Design review of a nanobody against a Pseudomonadota dehydratase

Target dehydratase: MQFVIDPAHPCLPGHFPGHPIVPGVVLLDRVVEAIEADAGPLHGVRLPQVKFLQPLHPGEVARIELDGAAPRWRFRVMRDDVLLASGDVVAGGAP

Starting nanobody (VHH): QVQLQESGGGLVQPGGSLRLSCAASGTTISGKLMGWYRQAPGKERELVASILRGDTTFYAESVEGRFTISRDNVKNTLYLQMNSLKPEDTAMYYCRDLYGPSWGQGTQVTVSS

Folding the sequences together gives this model.
Amino acid sequence: MQFVIDPAHPCLPGHFPGHPIVPGVVLLDRVVEAIEADAGPLHGVRLPQVKFLQPLHPGEVARIELDGAAPRWRFRVMRDDVLLASGDVVAGGAP
Amino acid sequence: QVQLQESGGGLVQPGGSLRLSCAASGTTISGKLMGWYRQAPGKERELVASILRGDTTFYAESVEGRFTISRDNVKNTLYLQMNSLKPEDTAMYYCRDLYGPSWGQGTQVTVSS
């Protein structure tokens, strides 16, 4: 899945005047959204081992790469061949 | 029209606790990326706690283990439980829909002996 944050997106104000970057938690929210689009709503979600390695700037194309299946996925957020963020998504056990 | 009203701030001694509330109207907070920011005098606002879709939480390193973000979807209210407060936590605290355009007035937290 790919996404782009519009330079006018409301999440950007307050994230570094003169150097707008996409907040890291916005990337994580998009990752969970991508999983839910395929696997349905998740409950008790945990994000172990999240790392933010490089910033995503507005207008740059980001790609979400997912491995695994319920209850555990590995994600990478990429810009071209550059790793921006990585980690795991673990869904909770109980319905 | 979306409105977020913060409350629950106050003066507290180091090591103390406070629970901040953020009542939402004009939108529902369920399933949204919500967060608490803070701004100390002379500093830029910083995001200290977030709750994502699926109720996943994420915290700034400076507050990890001491702060807990949560929401009550029935009351449409976001919370920040702050424990083991330090003088460095003194700031104006704001809740926000991270996709939303506006900042509220905030609630002041002061940690002083």

The site centres on a helical stretch of the target that presents nonpolar Val25, Val26, Leu28 and Val32 alongside charged Asp29, Arg30, Glu33 and Glu36. Loops flank it, including those around Cys11 and from Leu42 to Leu47. The nanobody starts with CDR1 against the helix, CDR2 spanning the helix and the Val45 loop, and CDR3 reaching toward Pro10. Residues are numbered sequentially along each chain, without an antibody numbering scheme.

All structures and binding effects here are computed predictions, not experimental measurements. Each step makes one edit to the baseline, the best design so far.

Step 1. Gly54Phe, in CDR2, leaves predicted binding about the same. Glycine only grazes the target's Leu42, Gly44 and Val45, whereas the ring rests on Val32 and Val45. The binder's Arg53 meanwhile loses its packing on Val32 and Glu33, so the new contacts may simply replace old ones. Gly54 stays.

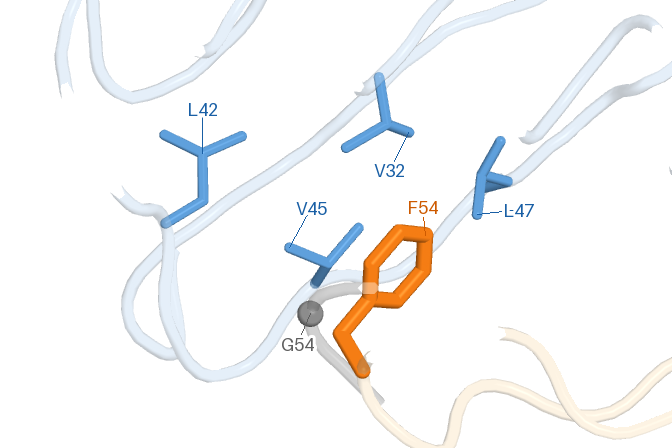
Gly54Phe with target Val32, Leu42, Val45 and Leu47; close-ups show the old side chain in gray, the new one in orange and target residues in blue. In every panel, a dashed line is a polar contact in that particular model; a bond that most other predictions lack is treated as absent in the text.

Step 2. Arg96Ile, in CDR3, ranks about level with the baseline. Arginine donates hydrogen bonds to the target backbone at Pro10 and Pro13. The isoleucine side chain cannot, and it finds no lasting contact, which suggests those bonds bring little net benefit here. The baseline is unchanged.

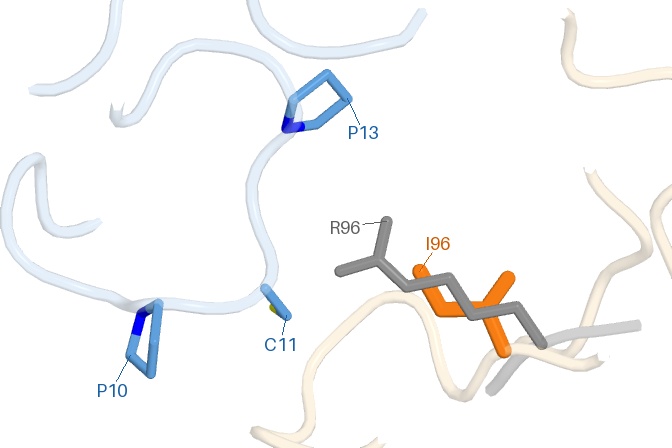
Arg96Ile with target Pro10, Cys11 and Pro13.

Step 3. Leu33Asn, in CDR1, is predicted to impair binding severely. Leucine lies against the target's Val25, Val26 and Asp29; with asparagine, the complex can no longer be modelled reliably. A polar amide is probably a poor cover for the two valines, and Leu33 is retained.

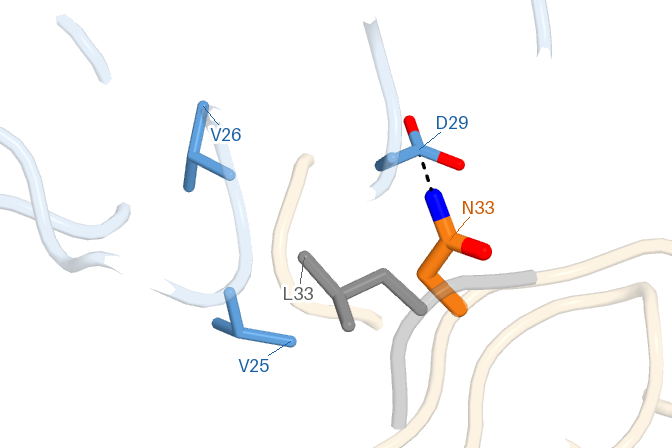
Leu33Asn with target Val25, Val26 and Asp29.

Step 4. Tyr99Phe, in CDR3, makes no clear difference to the score. Removing the hydroxyl removes a hydrogen bond to the target's Asp29, but the ring stays on His9 and Val26 and adds contact with Arg30. In this setting, ring packing appears sufficient. The edit is not adopted.

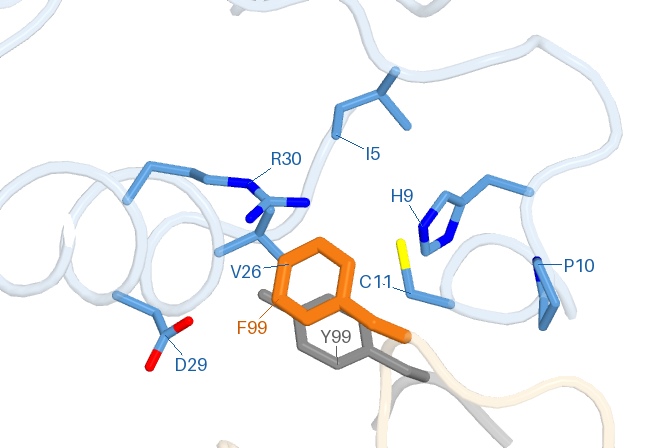
Tyr99Phe with target Ile5, His9, Pro10, Cys11, Val26, Asp29 and Arg30.

Step 5. Pro101Val, in CDR3, also ranks alongside the baseline. Valine turns a glancing contact with the target's Pro10 into steady packing, while the binder's Arg96 loses its bond to the Pro13 backbone. This small nonpolar contact yields no evident gain and is set aside.

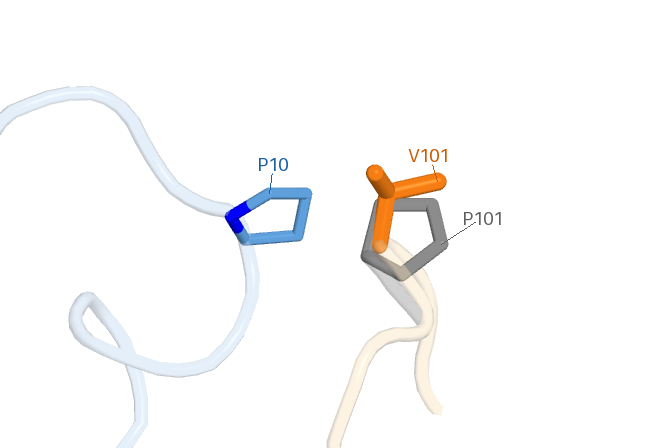
Pro101Val with target Pro10.

Step 6. Pro101Asn is predicted to improve binding. Where proline hardly reaches the target, asparagine packs against Pro10 and Pro13 and hydrogen bonds to the Pro10 backbone. The binder's Arg96 also shifts its backbone partner from Pro13 to Cys11. An amide can donate to a loop's exposed carbonyls, which may explain why it helps where valine does not. Asn101 joins the baseline.

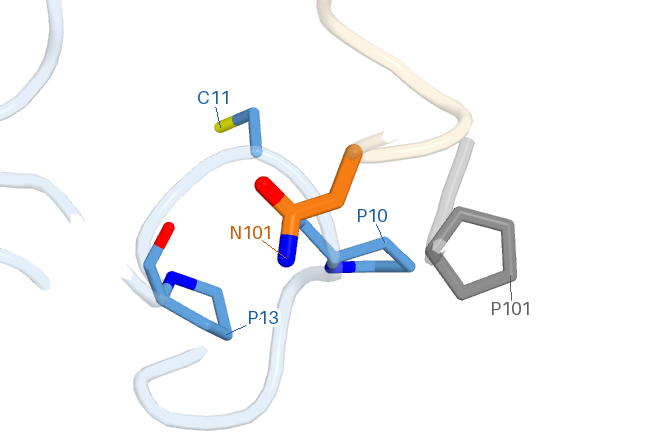
Pro101Asn with target Pro10, Cys11 and Pro13.

Step 7. Thr56Ile, in CDR2, leaves the ranking essentially unchanged. Isoleucine keeps threonine's contacts with the target's Val45 and Leu47 and extends to Val32. The patch accepts a more hydrophobic side chain, but that alone seems to earn nothing. Thr56 stays.

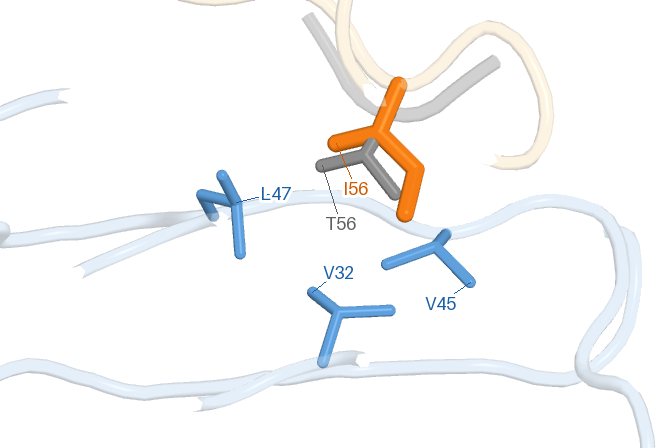
Thr56Ile with target Val32, Val45 and Leu47.

Step 8. Thr57Arg, in CDR2, is neutral by the score. Both side chains only brush the target's Val45 and Leu47, and the added charge finds no partner. The position appears peripheral, and the baseline stands.

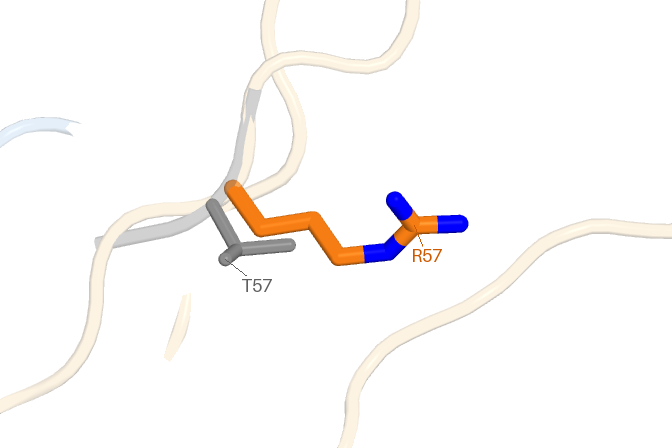
Thr57Arg, with no target residue near enough to be drawn.

Step 9. Leu52Tyr, in CDR2, ranks far lower. Leucine sits on the target helix at Leu28 and Asp29, and the tyrosine variant has no dependable binding pose. The larger, rigid ring plausibly does not fit in this central space, though no reliable structure confirms a clash. Leu52 is kept.

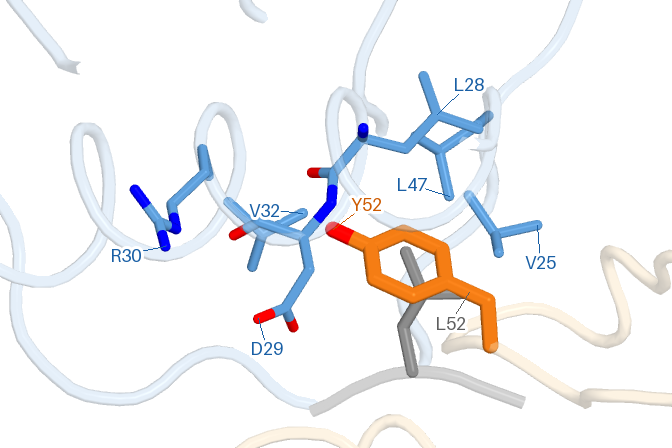
Leu52Tyr with target Val25, Leu28, Asp29, Arg30, Val32 and Leu47.

Step 10. Tyr99Phe, now on the baseline containing Asn101, is predicted to impair binding. Phenylalanine touches the target's His9, Cys11 and Val26 but gives up both the hydrogen bond and the packing with Asp29. The binder's Leu33 loses Asp29 too. Unlike in step 4, no Arg30 contact appears in exchange, so the hydroxyl's value seems to depend on how the surrounding loop sits. Tyr99 remains.

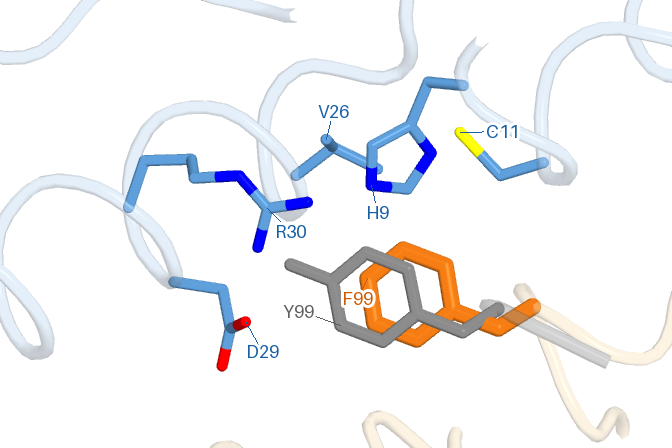
Tyr99Phe with target His9, Cys11, Val26, Asp29 and Arg30.

Step 11. Arg53Lys, in CDR2, produces no clear change in predicted binding. Lysine preserves the backbone hydrogen bond to the target's Asp29, moves the salt bridge from Asp29 to Glu33, and gives up arginine's packing on the helix. Either positive side chain appears to suit this acidic patch. Arg53 stays.

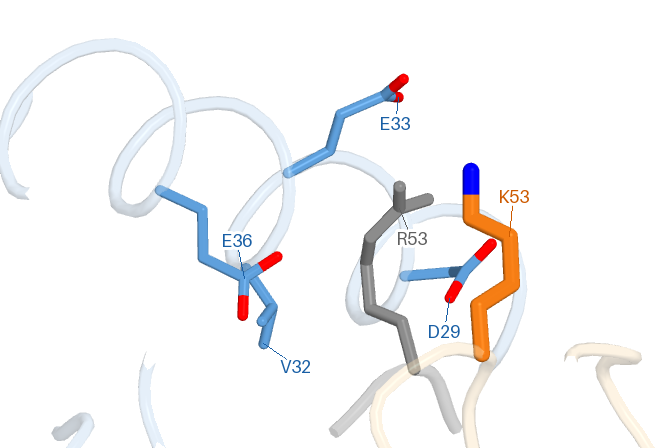
Arg53Lys with target Asp29, Val32, Glu33 and Glu36.

Step 12. Tyr99Gln is inferior by the score. Tyrosine contacts the target's His9, Val26 and Asp29, whereas glutamine holds no stable contact despite its capacity for hydrogen bonding. New packing by the binder's Leu98 on Pro23 and Asn101 on Cys11 does not make up the loss. Taken with the phenylalanine results, this suggests the ring anchors the residue and the hydroxyl can add to it. The edit is dropped.

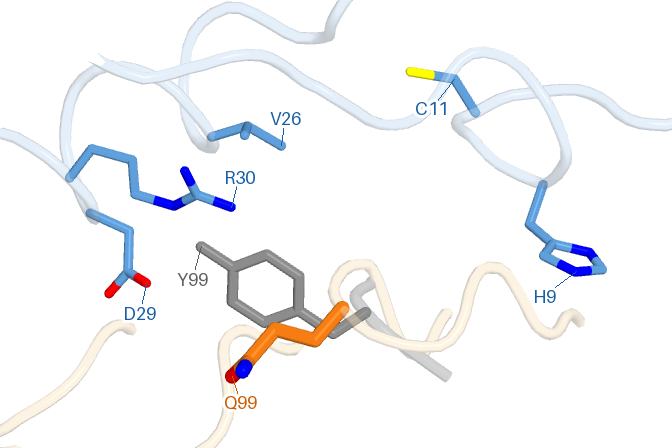
Tyr99Gln with target His9, Cys11, Val26, Asp29 and Arg30.

Step 13. Thr56His is superior by the score. Histidine keeps contact with the target's Val45, leaves Leu47, reaches Val32 and Leu42, and hydrogen bonds to Glu36. Since isoleucine also reaches Val32 without benefit, the gain more likely comes from the Glu36 bond or the reach to Leu42. Neighbours adjust as well: the binder's Leu52 moves from Leu28 to Val32, Leu98 meets Pro23, and Arg53 loses some packing and approaches the like-charged Arg30. His56 is carried forward.

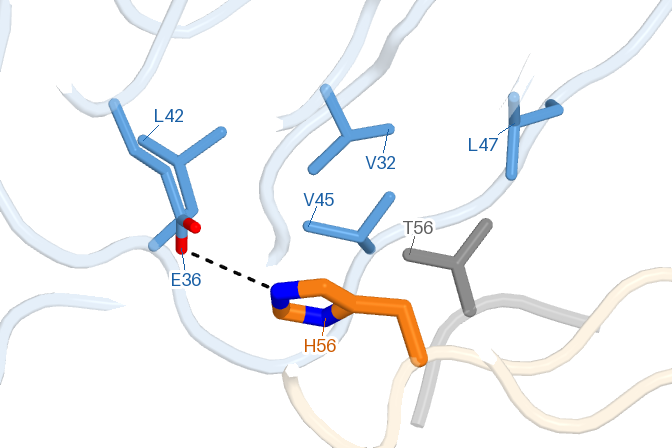
Thr56His with target Val32, Glu36, Leu42, Val45 and Leu47.

Step 14. Phe58Leu, in CDR2, ranks higher. Phenylalanine covers the target's Val25, Leu28, Leu47 and Val50, while leucine keeps only Leu28 and Leu47. Packing also disappears elsewhere, including that of the binder's Ser50 on Val25 and Tyr99 on His9. The contacts do not explain the gain, although a smaller side chain might let CDR2 settle more easily. Leu58 enters the baseline.

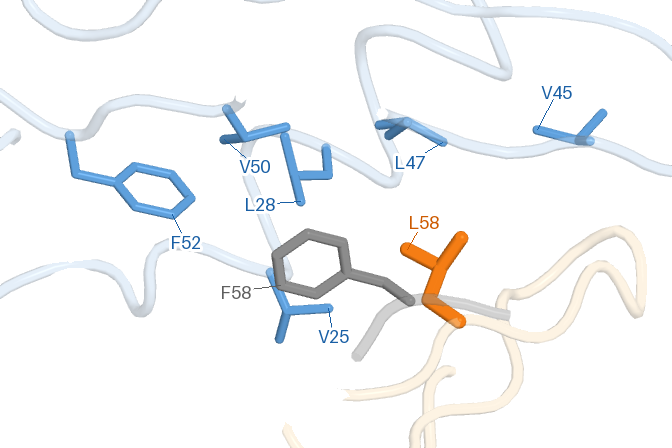
Phe58Leu with target Val25, Leu28, Val45, Leu47, Val50 and Phe52.

Step 15. Asn101Ser is predicted to impair binding. In this baseline asparagine only skims the target's Cys11, and serine actually packs on Pro10, so the contacts leave the loss unexplained. As with valine, touching Pro10 brings no advantage by itself. Asn101 is retained.

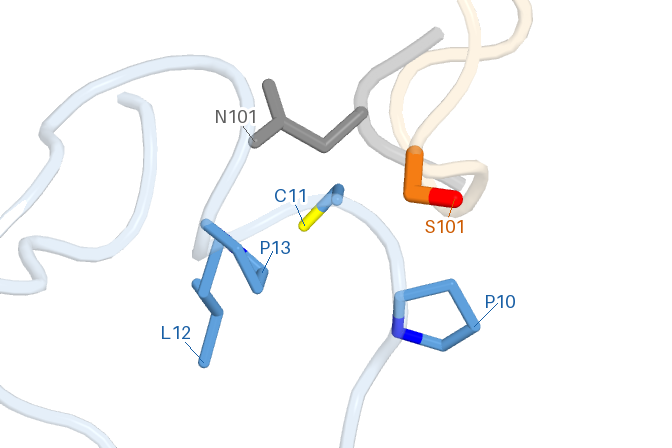
Asn101Ser with target Pro10, Cys11, Leu12 and Pro13.

Step 16. Gly100Tyr, in CDR3, ranks lower. Glycine has no persistent target contact, while tyrosine packs on His9 and Pro10 and hydrogen bonds to His9. However, the binder's Leu98 leaves Pro23. Glycine may permit a loop shape worth more than the added contacts, so Gly100 stays.

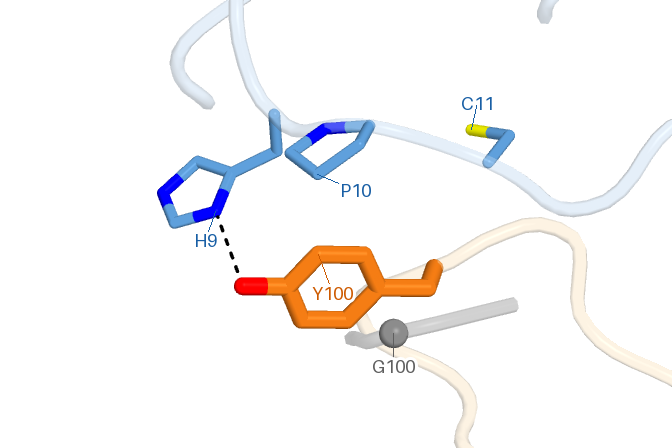
Gly100Tyr with target His9, Pro10 and Cys11.

The best design combines Pro101Asn, Thr56His and Phe58Leu. It ranks far higher than the starting nanobody, and its interface is predicted with confidence.

Final nanobody: QVQLQESGGGLVQPGGSLRLSCAASGTTISGKLMGWYRQAPGKERELVASILRGDHTLYAESVEGRFTISRDNVKNTLYLQMNSLKPEDTAMYYCRDLYGNSWGQGTQVTVSS

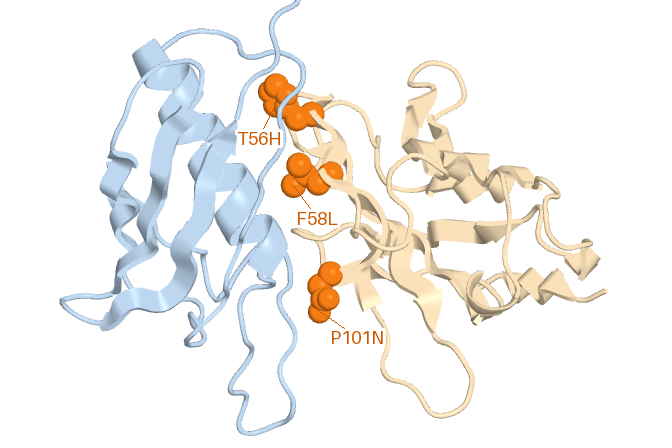
The final complex, with the target in pale blue, the binder in pale orange and side chains that differ from the start as orange spheres.

The predictions favor a binder that covers the target helix with moderately sized aliphatic side chains. Leu33 lies on the target's Val25 and Val26, Leu52 on Asp29 and Val32, and Leu58 on Leu28 and Leu47, with the binder's Leu47 and Leu98 also touching Val25. Around this core, they favor histidine at binder position 56, pairing with Glu36 while packing on nonpolar neighbours, and tyrosine at 99, resting on Val26 and hydrogen bonding to Asp29 and Arg30. Either arginine or lysine suits position 53, facing Asp29 and Glu33. Asparagine is the best residue tried at 101, though its direct contacts fade in later models.

The edits most strongly disfavored are a polar amide at 33 and a bulky ring at 52. The predictions also argue against removing the ring at 99 or replacing Gly100 with tyrosine. Positions 54, 57 and 96 tolerate the edits tried without benefit, and extra contact alone is a poor guide to predicted binding on this surface.